# Fitting a nanobody to the repressor AllR

A glutamate sits on a helix of AllR, a bacterial HTH-type transcriptional repressor, with leucines, a methionine and an alanine for neighbours. Its charged tip can accept hydrogen bonds, while its carbon stem offers a surface to lie against. The nanobody variants below were compared against this target.

Target: MDTTLLKGLNVLEAVARSRGARGVSELARELELTKSNVHRTLQTLTAAGYVRPGSAAGTYECTLKLFEMASGVVARIDVRQLADPFMQQLARLTKETIHLAILEGTDVIYLNKIESPQPVRAYSTIGGRAPAHCVASGKALLAWQGEALLQELPARLPSPTLRSIASRDALLEELTRVRRQGFAVNRGEWREGVGGVAAIVFDMHGMPVAAIGMSGPVERLRPASVRKYSQLVMEAALGLSRSLGYSQPGYPPVAAA

Starting nanobody: QVQLVESGGGLVQAGGSLRLSCAASGSISDLGNMGWYRQAPGKQRELVAAIGFMGTTDYADSVKGRFTISRGNAKNTVYLQMNSLSVEDTAVYYCAASEGGPRLFGRAPNAYDYWGQGTQVTVSS

Here is the predicted structure of the unmutated complex.
């Protein structure tokens, strides 16, 4: 393992996650590194064009180099561009935060969002990650993964809240329900007080490629709202799937015999 | 609770057109799917077309390209425009609706909660 490279990446990530410029002393405490180590790392990242000095002395902030790199990666994903009209329609009809997510390993990555207009709302960041088993988008994506991938999950799962699904066996039962009904629900399983509803998007080959969904405060996810939102996210998911060339009748698809 | 009233059926010559309407009334809720089924003499009731709350559609193969389902602005009315009619389209046409549930556009009749009384469509040769 190259520990110097790993430390450099950790410093870059810490600066990138910040809402503003970060101080050397603050970063050193957070990362359990010396100030001189962090300073040398930031000088290297400055020379490589990833960060620049902030307005306050001894602070650093990211340049747009990370955005440029990420934009090339995201541009290869047709689903992001095709999803916008469906996300806009969901946003109008639910008044909740709408998101598009993909599966990366055991996490979801959020490719796009439309923020709720309501004062109390769920927040996410484009490029943010969440554990797939803890969010509706993740459960929707996991439900159509191959059995071999699902069996490789640990028997005990990370449990960020008391409501999180904590075992592989409990997750597999939940995913069976998701496959049968066509949508997934999250009730405070990643962040207390936040929930969501999401549905899976298929491409022209019938392969799972994304999830589209909504999130908001759990108090707005009463049973009647869940019935409405599940209908809406499934319609959006089917519409987006058809834009990608999905042609099977019905939604979700019936498993082959 | 919810009552569905069909209209627009009748007699038409082959190659002709009809437009069916269905209005929901009573204890109105957000109806998820609305659609049309038909039953010819001696046959089982079969899906013709369905439409979701956001306008997503599903059609039986036998009517694709000839029939168009649409939903009114208030979302509690559904229409079926039937063009290029043939004698095989002769049936009683039933409006159906659901409040939502598992699986979008279930094809079996038990996927729907509410049914109309039906309207006769007869296509003469």
């Amino acid at each position: 393992m190259d520990t110097t490279l790993l430390k450099g990446l950790n410093v870059l990530e810490a600066v990138a996650r910040s809402r503003g410029a970060r101080g050397v002393s603050e970063l050193a405490r957070e990362l359990e590194l010396t100030k001189s180590n962090v300073h040398r790392t930031l000088q290297t990242l400055t020379a490589a064009g990833y960060v620049r000095p902030g307005s306050a002395a001894g602070t650093y902030e990211c340049t747009l180099k990370l955005f440029e790199m990420a934009s090339g990666v995201v541009a290869r994903i047709d689903v992001r561009q095709l999803a916008d009209p469906f996300m806009q329609q969901l946003a109008r009809l639910t008044k909740e935060t709408i998101h598009l997510a993909i599966l990366e390993g055991t996490d979801v990555i959020y490719l796009n969002k439309i923020e709720s207009p309501q004062p109390v709302r769920a927040y996410s960041t484009i490029g943010g990650r969440a554990p797939a088993h803890c969010v509706a988008s993740g459960k929707a994506l996991l439900a159509w993964q191959g059995e071999a991938l699902l069996q490789e999950l640990p028997a005990r799962l990370p449990s960020p809240t008391l409501r999180s699904i904590a075992s592989r066996d409990a997750l597999l039962e939940e995913l069976t329900r998701v496959r049968r009904q066509g949508f997934a629900v999250n009730r405070g399983e990643w962040r207390e007080g936040v929930g969501g509803v999401a549905a899976i998007v298929f491409d022209m080959h019938g392969m799972p490629v994304a999830a589209i969904g909504m999130s908001g405060p759990v108090e707005r996810l009463r049973p009647a709202s869940v019935r409405k939102y599940s209908q809406l996210v499934m319609e959006a998911a089917l519409g987006l799937s058809r834009s990608l060339g999905y042609s099977q009748p019905g939604y979700p698809p019936v498993a082959a015999a | 609770q919810v009552q569905l009233v069909e209209s627009g059926g009748g007699l038409v010559q082959a190659g002709g057109s009809l437009r069916l309407s269905c209005a929901a009334s009573g204890s109105i809720s957000d109806l998820g799917n609305m659609g049309w089924y038909r039953q010819a003499p001696g046959k089982q009731r079969e899906l013709v077309a369905a439409i979701g709350f956001m306008g997503t559609t599903d059609y039986a193969d036998s009517v694709k390209g000839r029939f168009t389902i649409s939903r009114g602005n208030a979302k509690n009315t559904v229409y079926l425009q039937m063009n290029s009619l043939s004698v095989e389209d002769t049936a009683v046409y039933y409006c159906a609706a659901s409040e939502g549930g598992p699986r979008l556009f279930g094809r079996a009749p038990n996927a729907y909660d509410y049914w109309g009384q039906g309207t006769q469509v007869t296509v003469s040769s």

All structures were generated by a model, and all effects on binding were computed from them rather than measured.

That glutamate is Glu235. At the start, the binder's CDR2 loop met it with Phe53, Met54 and Thr56, while CDR3 residues 102 to 105 covered the adjoining helix surface and nearby target loops. In each round, a script made substitutions in the parent sequence, meaning the best design so far. Because they came in groups, explanations for individual residues are inferences.

## Round 1: G52D and M54Y

G52D and M54Y, both in CDR2, were predicted to diminish binding sharply. The binder's Met54 had nestled between two target helices, against Gln89, Leu90, Leu93, Leu232, Glu235 and Ala236, while Gly52 grazed Gln231 and Glu235. The variant could not be placed reliably. Tyrosine may have been too bulky, and aspartate may have been repelled by Glu235.

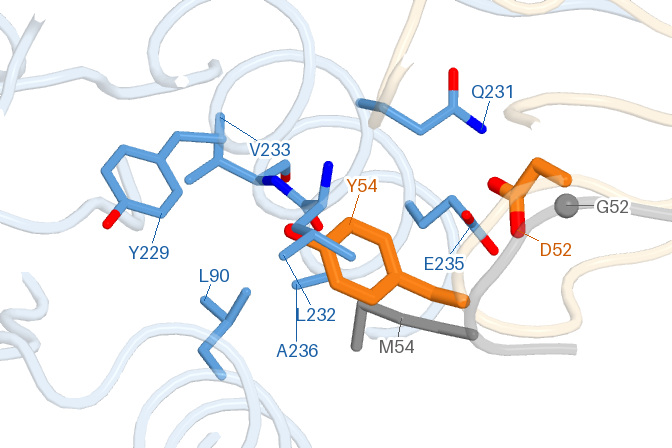
M54Y and G52D laid onto the parent's pose near target Leu90, Leu232 and Glu235, with old side chains gray, new ones orange and target residues blue. The close-ups each come from a single predicted structure, whose polar contacts are dashed; the text follows the consensus of the predictions, so the two can differ.

## Round 2: G52L, F53D and T56I

The CDR2 substitutions G52L, F53D and T56I were far inferior by the score. In the parent sequence, Phe53 lay against the target's Leu93 and Leu232, and Thr56 hydrogen-bonded to Glu235. No dependable pose emerged. Plausible costs were a charge facing two leucines and crowding where glycine had been.

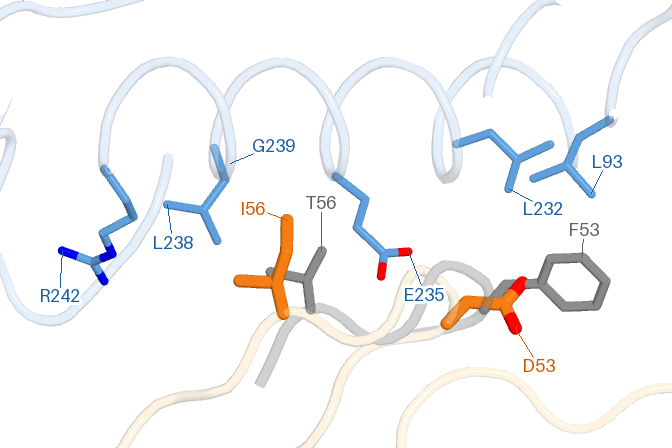
T56I and F53D with target Leu93, Leu232, Glu235 and Leu238.

## Round 3: G32N and M54Y

With G32N in CDR1 and M54Y, predicted binding was greatly reduced. The binder's Gly32 had only brushed the target's Gln231, and the new structure was too uncertain to interpret. Tyrosine at 54 was common to this round and round 1, which cast suspicion on it without isolating it.

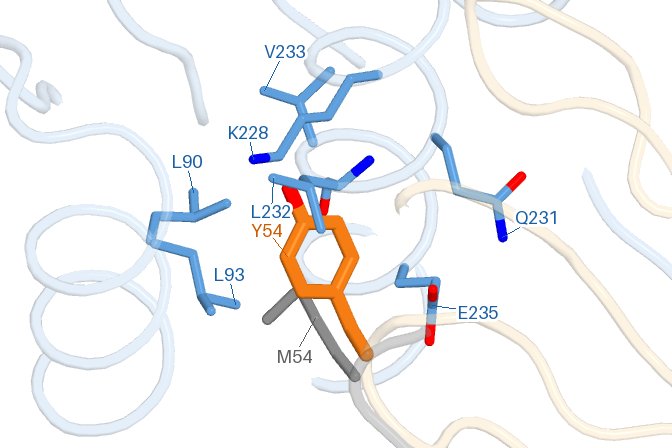
M54Y overlaid on the parent's pose, among target Leu90, Leu93 and Leu232.

## Round 4: G32T and M54H

Pairing G32T with M54H was predicted to diminish binding severely. Again there was no trustworthy pose. Histidine is rigid and polar, so it may have suited the target's leucine-lined groove less well than flexible methionine.

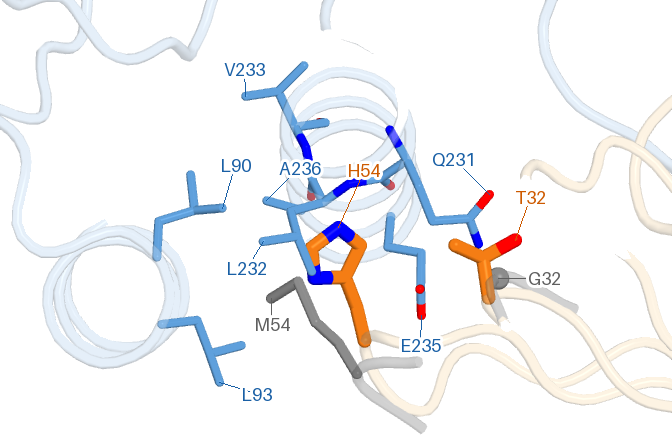
M54H and G32T laid onto the parent's pose beside target Leu93, Gln231 and Leu232.

## Round 5: G32T, F53R and L104W

G32T, F53R and L104W, one in each CDR, gave a variant that was inferior by the score. Thr32 leaned on the target's Gln231, but Arg53 gave up the contacts with Leu93 and Leu232 and brought its positive charge near the target's Lys228.

The binder's Leu104 had fitted against Met234, Glu235, Leu238 and Tyr251, sharing a backbone hydrogen bond with Tyr251. Tryptophan reached Gln231 but lost Leu238 and Tyr251, perhaps because it was too large for that niche.

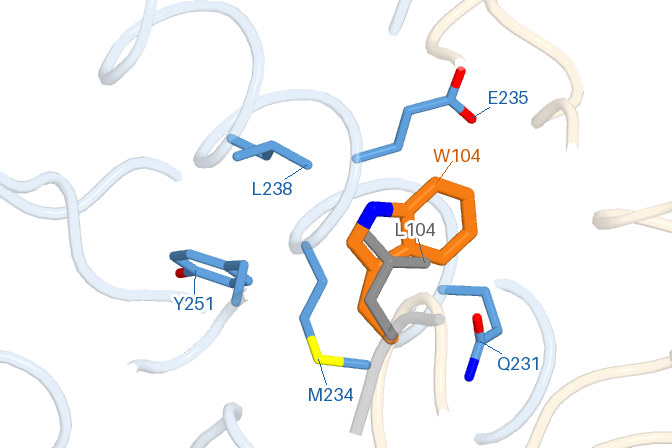
L104W with target Gln231, Met234, Glu235, Leu238 and Tyr251.

## Round 6: F53K and R103F

After F53K and R103F, predicted binding was much reduced. The binder's Arg103 had hydrogen-bonded to the backbones of the target's Gln181 and Pro252. The variant's placement was uncertain, but a phenylalanine side chain cannot donate a hydrogen bond, and lysine at 53 may have been repelled by the target's Lys228.

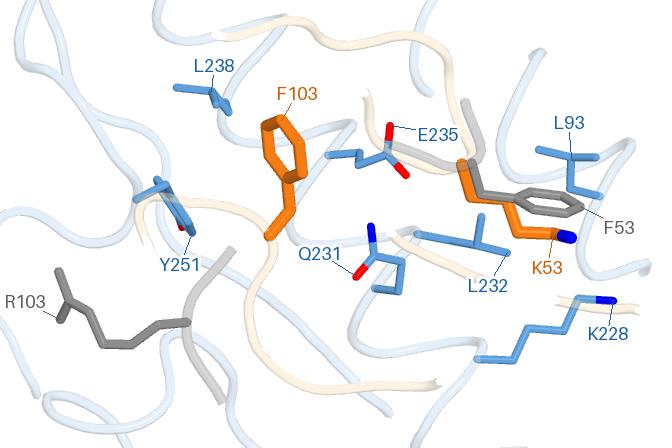
R103F and F53K on the parent's pose, with target Leu93, Lys228 and Tyr251.

## Round 7: M54Q and L104M

M54Q with L104M proved far inferior by the score. Both original residues had been in close contact with largely nonpolar parts of the target, and the variant found no convincing orientation. Glutamine is about the size of methionine, so polarity at 54 may matter as well as bulk, although L104M could also have contributed.

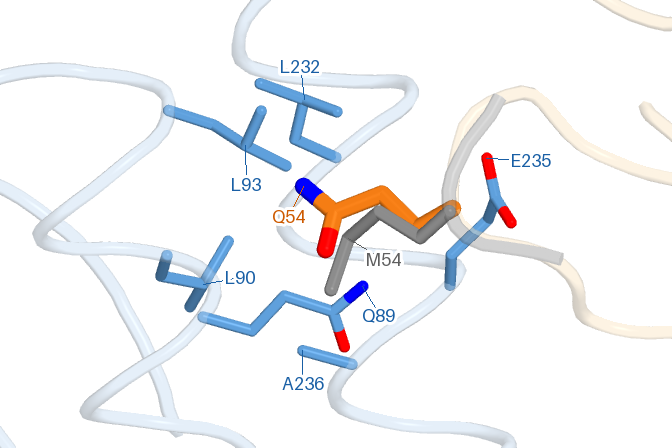
M54Q superimposed on the parent's pose amid target Gln89, Leu90, Leu93 and Ala236.

## Round 8: R103K and L104N

The CDR3 pair R103K and L104N was predicted to diminish binding. Lys103 lost arginine's hydrogen bonds and merely skimmed the target's Met234. Asn104 traded leucine's close fit for faint contact with target residues Gly250 to Pro252. Keeping a positive charge at 103 was apparently not enough to hold the loop down.

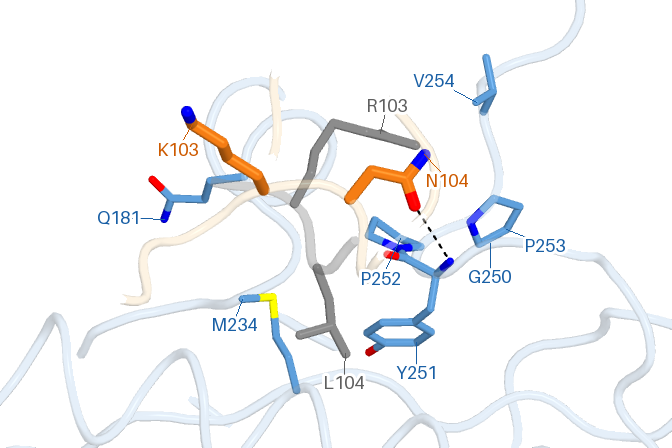
L104N and R103K near target Gln181, Met234, Tyr251 and Pro252.

## Round 9: G52Y and R103I

G52Y and R103I left predicted binding greatly reduced. Tyr52 pressed against the target's Glu235 and Leu238, Ile103 met Glu235, and the binder's Asp58 gained a salt bridge to Arg242. However, Arg103's hydrogen bonds vanished, Met54 lost the target's Ala236, and Leu104 lost Met234 and Glu235. The new contacts seem to have displaced more useful ones.

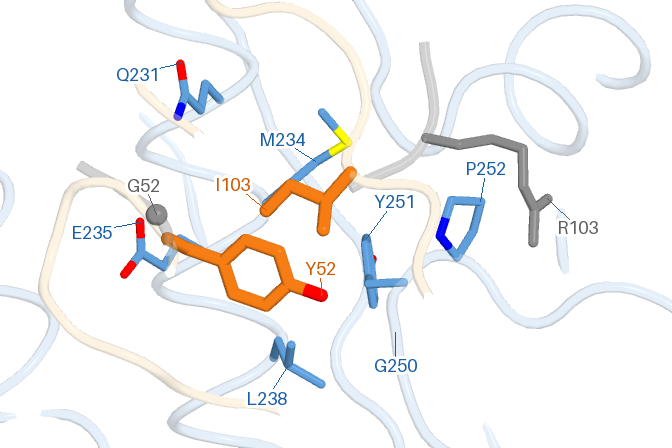
R103I and G52Y with target Met234, Glu235, Leu238 and Pro252.

## Round 10: G52N and P102K

The variant carrying G52N and P102K was far inferior by the score. Pro102 in CDR3 had rested on the target's Gln181, and no reliable structure showed what replaced that contact. Glycine permits unusual backbone angles and proline restricts them, so either substitution could have reshaped a loop.

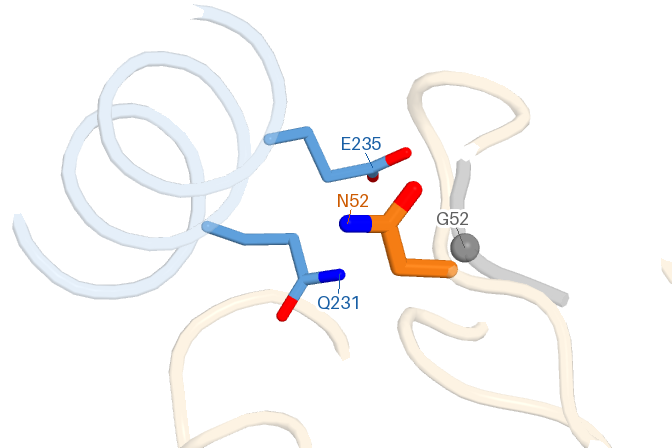
G52N laid onto the parent's pose next to target Gln231 and Glu235.

## Round 11: M54Y, T56K and E99Y

Together, M54Y, T56K and E99Y were predicted to diminish binding heavily. Glu99 in CDR3 had made only glancing contact with the target's Arg227. Lysine at 56 might in principle have paired with Glu235, but like the earlier Tyr54 variants, this one had no credible pose. The starting design remained the parent sequence.

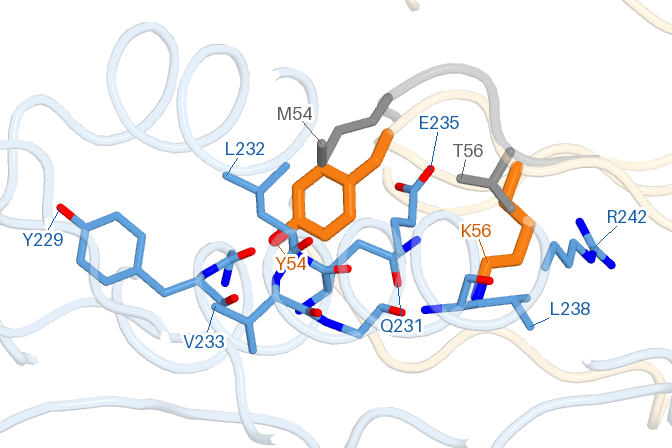
M54Y and T56K overlaid on the parent's pose, with target Leu232, Glu235 and Arg242.

## Round 12: S29F and G32F

S29F and G32F, both in CDR1, were predicted to boost binding. Where glycine had hardly reached the target, Phe32 spread across Lys228, Gln231 and Leu232. The target's Gln231 also exchanged a hydrogen bond with the binder's Asn33 for one with the Gly101 backbone.

Position 29 made no lasting contact before or after, so the ring at 32, covering more of the helix, was the likelier contributor. Both substitutions were carried forward.

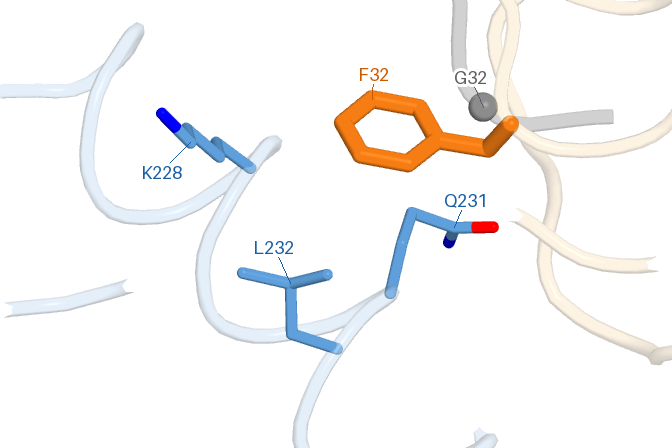
G32F with target Lys228, Gln231 and Leu232.

## Round 13: F32N and G100T

With F32N and the CDR3 substitution G100T, predicted binding was reduced. Asn32 and Thr100 both lay against the target's Gln231, but position 32 no longer reached Lys228 or Leu232. The binder's Pro102 also lost Gln181, and Leu104 lost Met234. The result was consistent with a preference for a large nonpolar residue at 32, and Phe32 stayed.

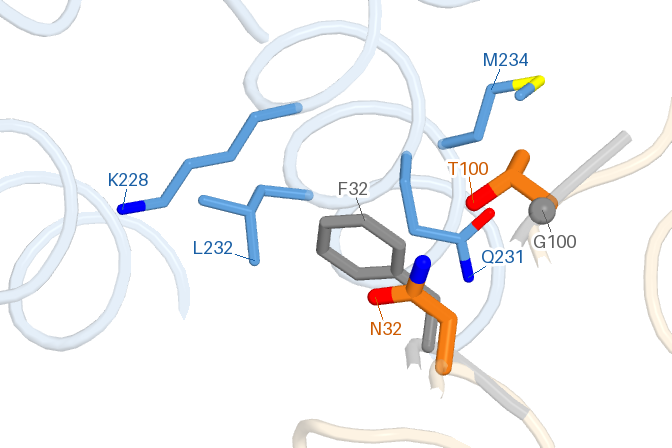
F32N and G100T beside target Lys228, Gln231, Leu232 and Met234.

## Round 14: F53Y, M54L and N110A

The combination of F53Y, M54L and N110A was superior by the score. Tyr53 preserved the ring's contacts with the target's Leu93 and Leu232. Leu54 kept the backbone hydrogen bonds to Gln89 and Glu235 but covered a smaller patch, made of Leu232, Glu235 and Ala236. Position 110 in CDR3 had no persistent contact in either form.

Leucine retained methionine's nonpolar character, but the contacts did not explain the gain. This variant became the parent sequence.

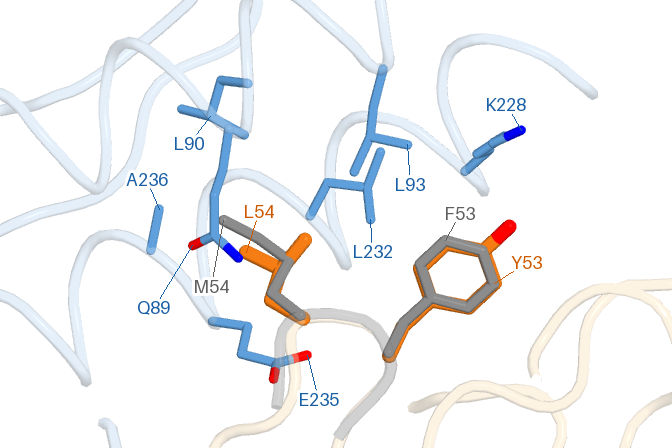
M54L and F53Y among target Gln89, Leu93, Leu232, Glu235 and Ala236.

## Round 15: N33I and T56I

N33I and T56I improved predicted binding. Ile56 gave up threonine's side-chain hydrogen bond to the target's Glu235, kept the backbone one, and extended its packing to Leu238 and Gly239. The binder's Leu54 also settled against Gln89, while position 33 in CDR1 still had no stable contact.

Nonpolar coverage at 56 may have been worth more than the lost bond, which suggests that T56I's companions caused the drop in round 2. Both isoleucines joined the parent sequence.

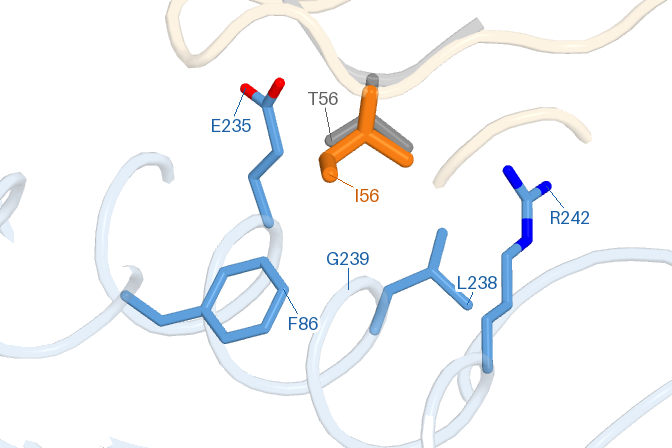
T56I with target Phe86, Glu235, Leu238 and Gly239.

## Round 16: G52T, G101S and R103G

G52T, G101S and R103G were predicted to diminish binding steeply. In the parent sequence, Gly101 bonded to the target's Gln231, and Arg103 now bonded to the backbones of Pro249 and Pro252. The variant shifted on the target, with Thr52 hydrogen-bonding to Glu173 and residues 101 and 103 lightly touching the region around Ile165. Added bulk at the glycines, loss of the arginine, or both may have unseated it.

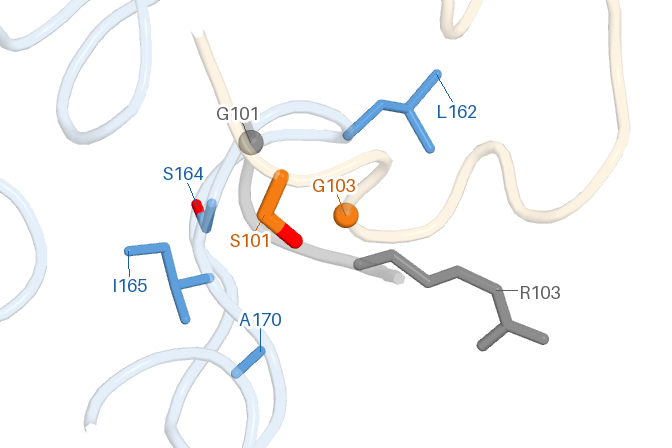
R103G and G101S, with the old binder laid onto the new pose near target Leu162, Ser164, Ile165 and Ala170.

## Round 17: Y53F and F105L

Y53F with F105L was far inferior by the score. Phe53 made the same contacts as tyrosine, and Leu105 in CDR3 still touched the target's Leu238. Nearby, the binder's Arg103 lost its packing against Gly250, as did Leu104 against Tyr251. The ring at 105 may have braced CDR3, but these modest changes did not fully explain so large a drop.

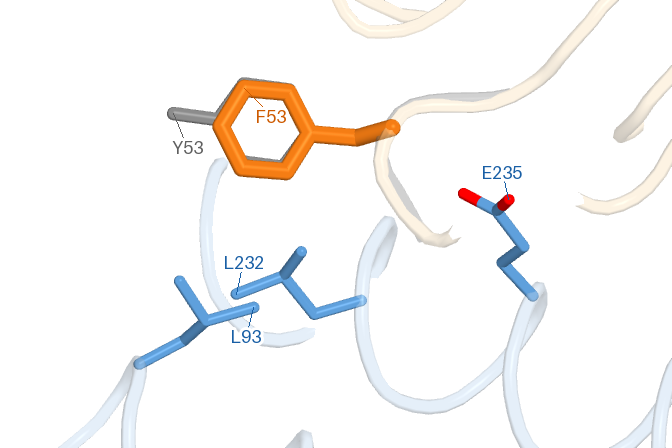
Y53F with target Leu93, Leu232 and Glu235.

## What AllR wants from a binder

The best design came from round 15 and carried S29F, G32F, N33I, F53Y, M54L, T56I and N110A. It was far superior to the start by the score, and its interface was predicted with confidence.

Final nanobody: QVQLVESGGGLVQAGGSLRLSCAASGSIFDLFIMGWYRQAPGKQRELVAAIGYLGITDYADSVKGRFTISRGNAKNTVYLQMNSLSVEDTAVYYCAASEGGPRLFGRAPAAYDYWGQGTQVTVSS

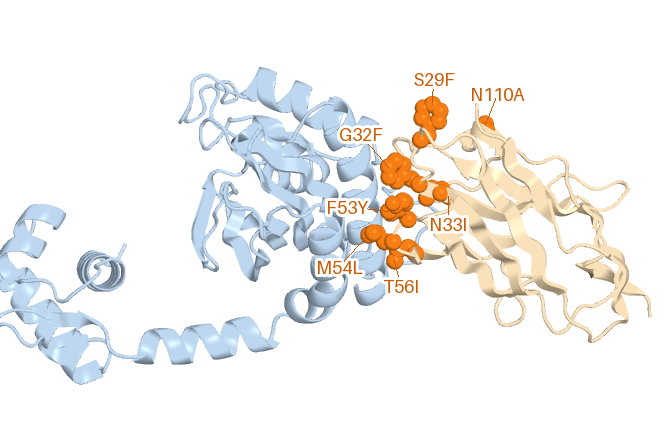
The whole final complex, with the target pale blue, the binder pale orange and side chains that differ from the start as orange spheres.

The predictions favor a binder that meets the target's Glu235 with backbone hydrogen bonds from residues 53 to 56 and covers the surrounding helix with largely nonpolar side chains. That means phenylalanine at 32, an aromatic ring at 53 (tyrosine in the best design), leucine at 54 and isoleucine at 56. In CDR3, they favor keeping Pro102 against the target's Gln181, Arg103 bonded to the loop around Pro252, and Leu104 and Phe105 over Leu238.

They argue against charge at binder position 53, bulky rings or polar side chains at 54 and 104, and replacing Arg103. Gly52 also appears worth keeping despite its minimal contact: although it was never changed alone, every variant that put a side chain there had much weaker predicted binding.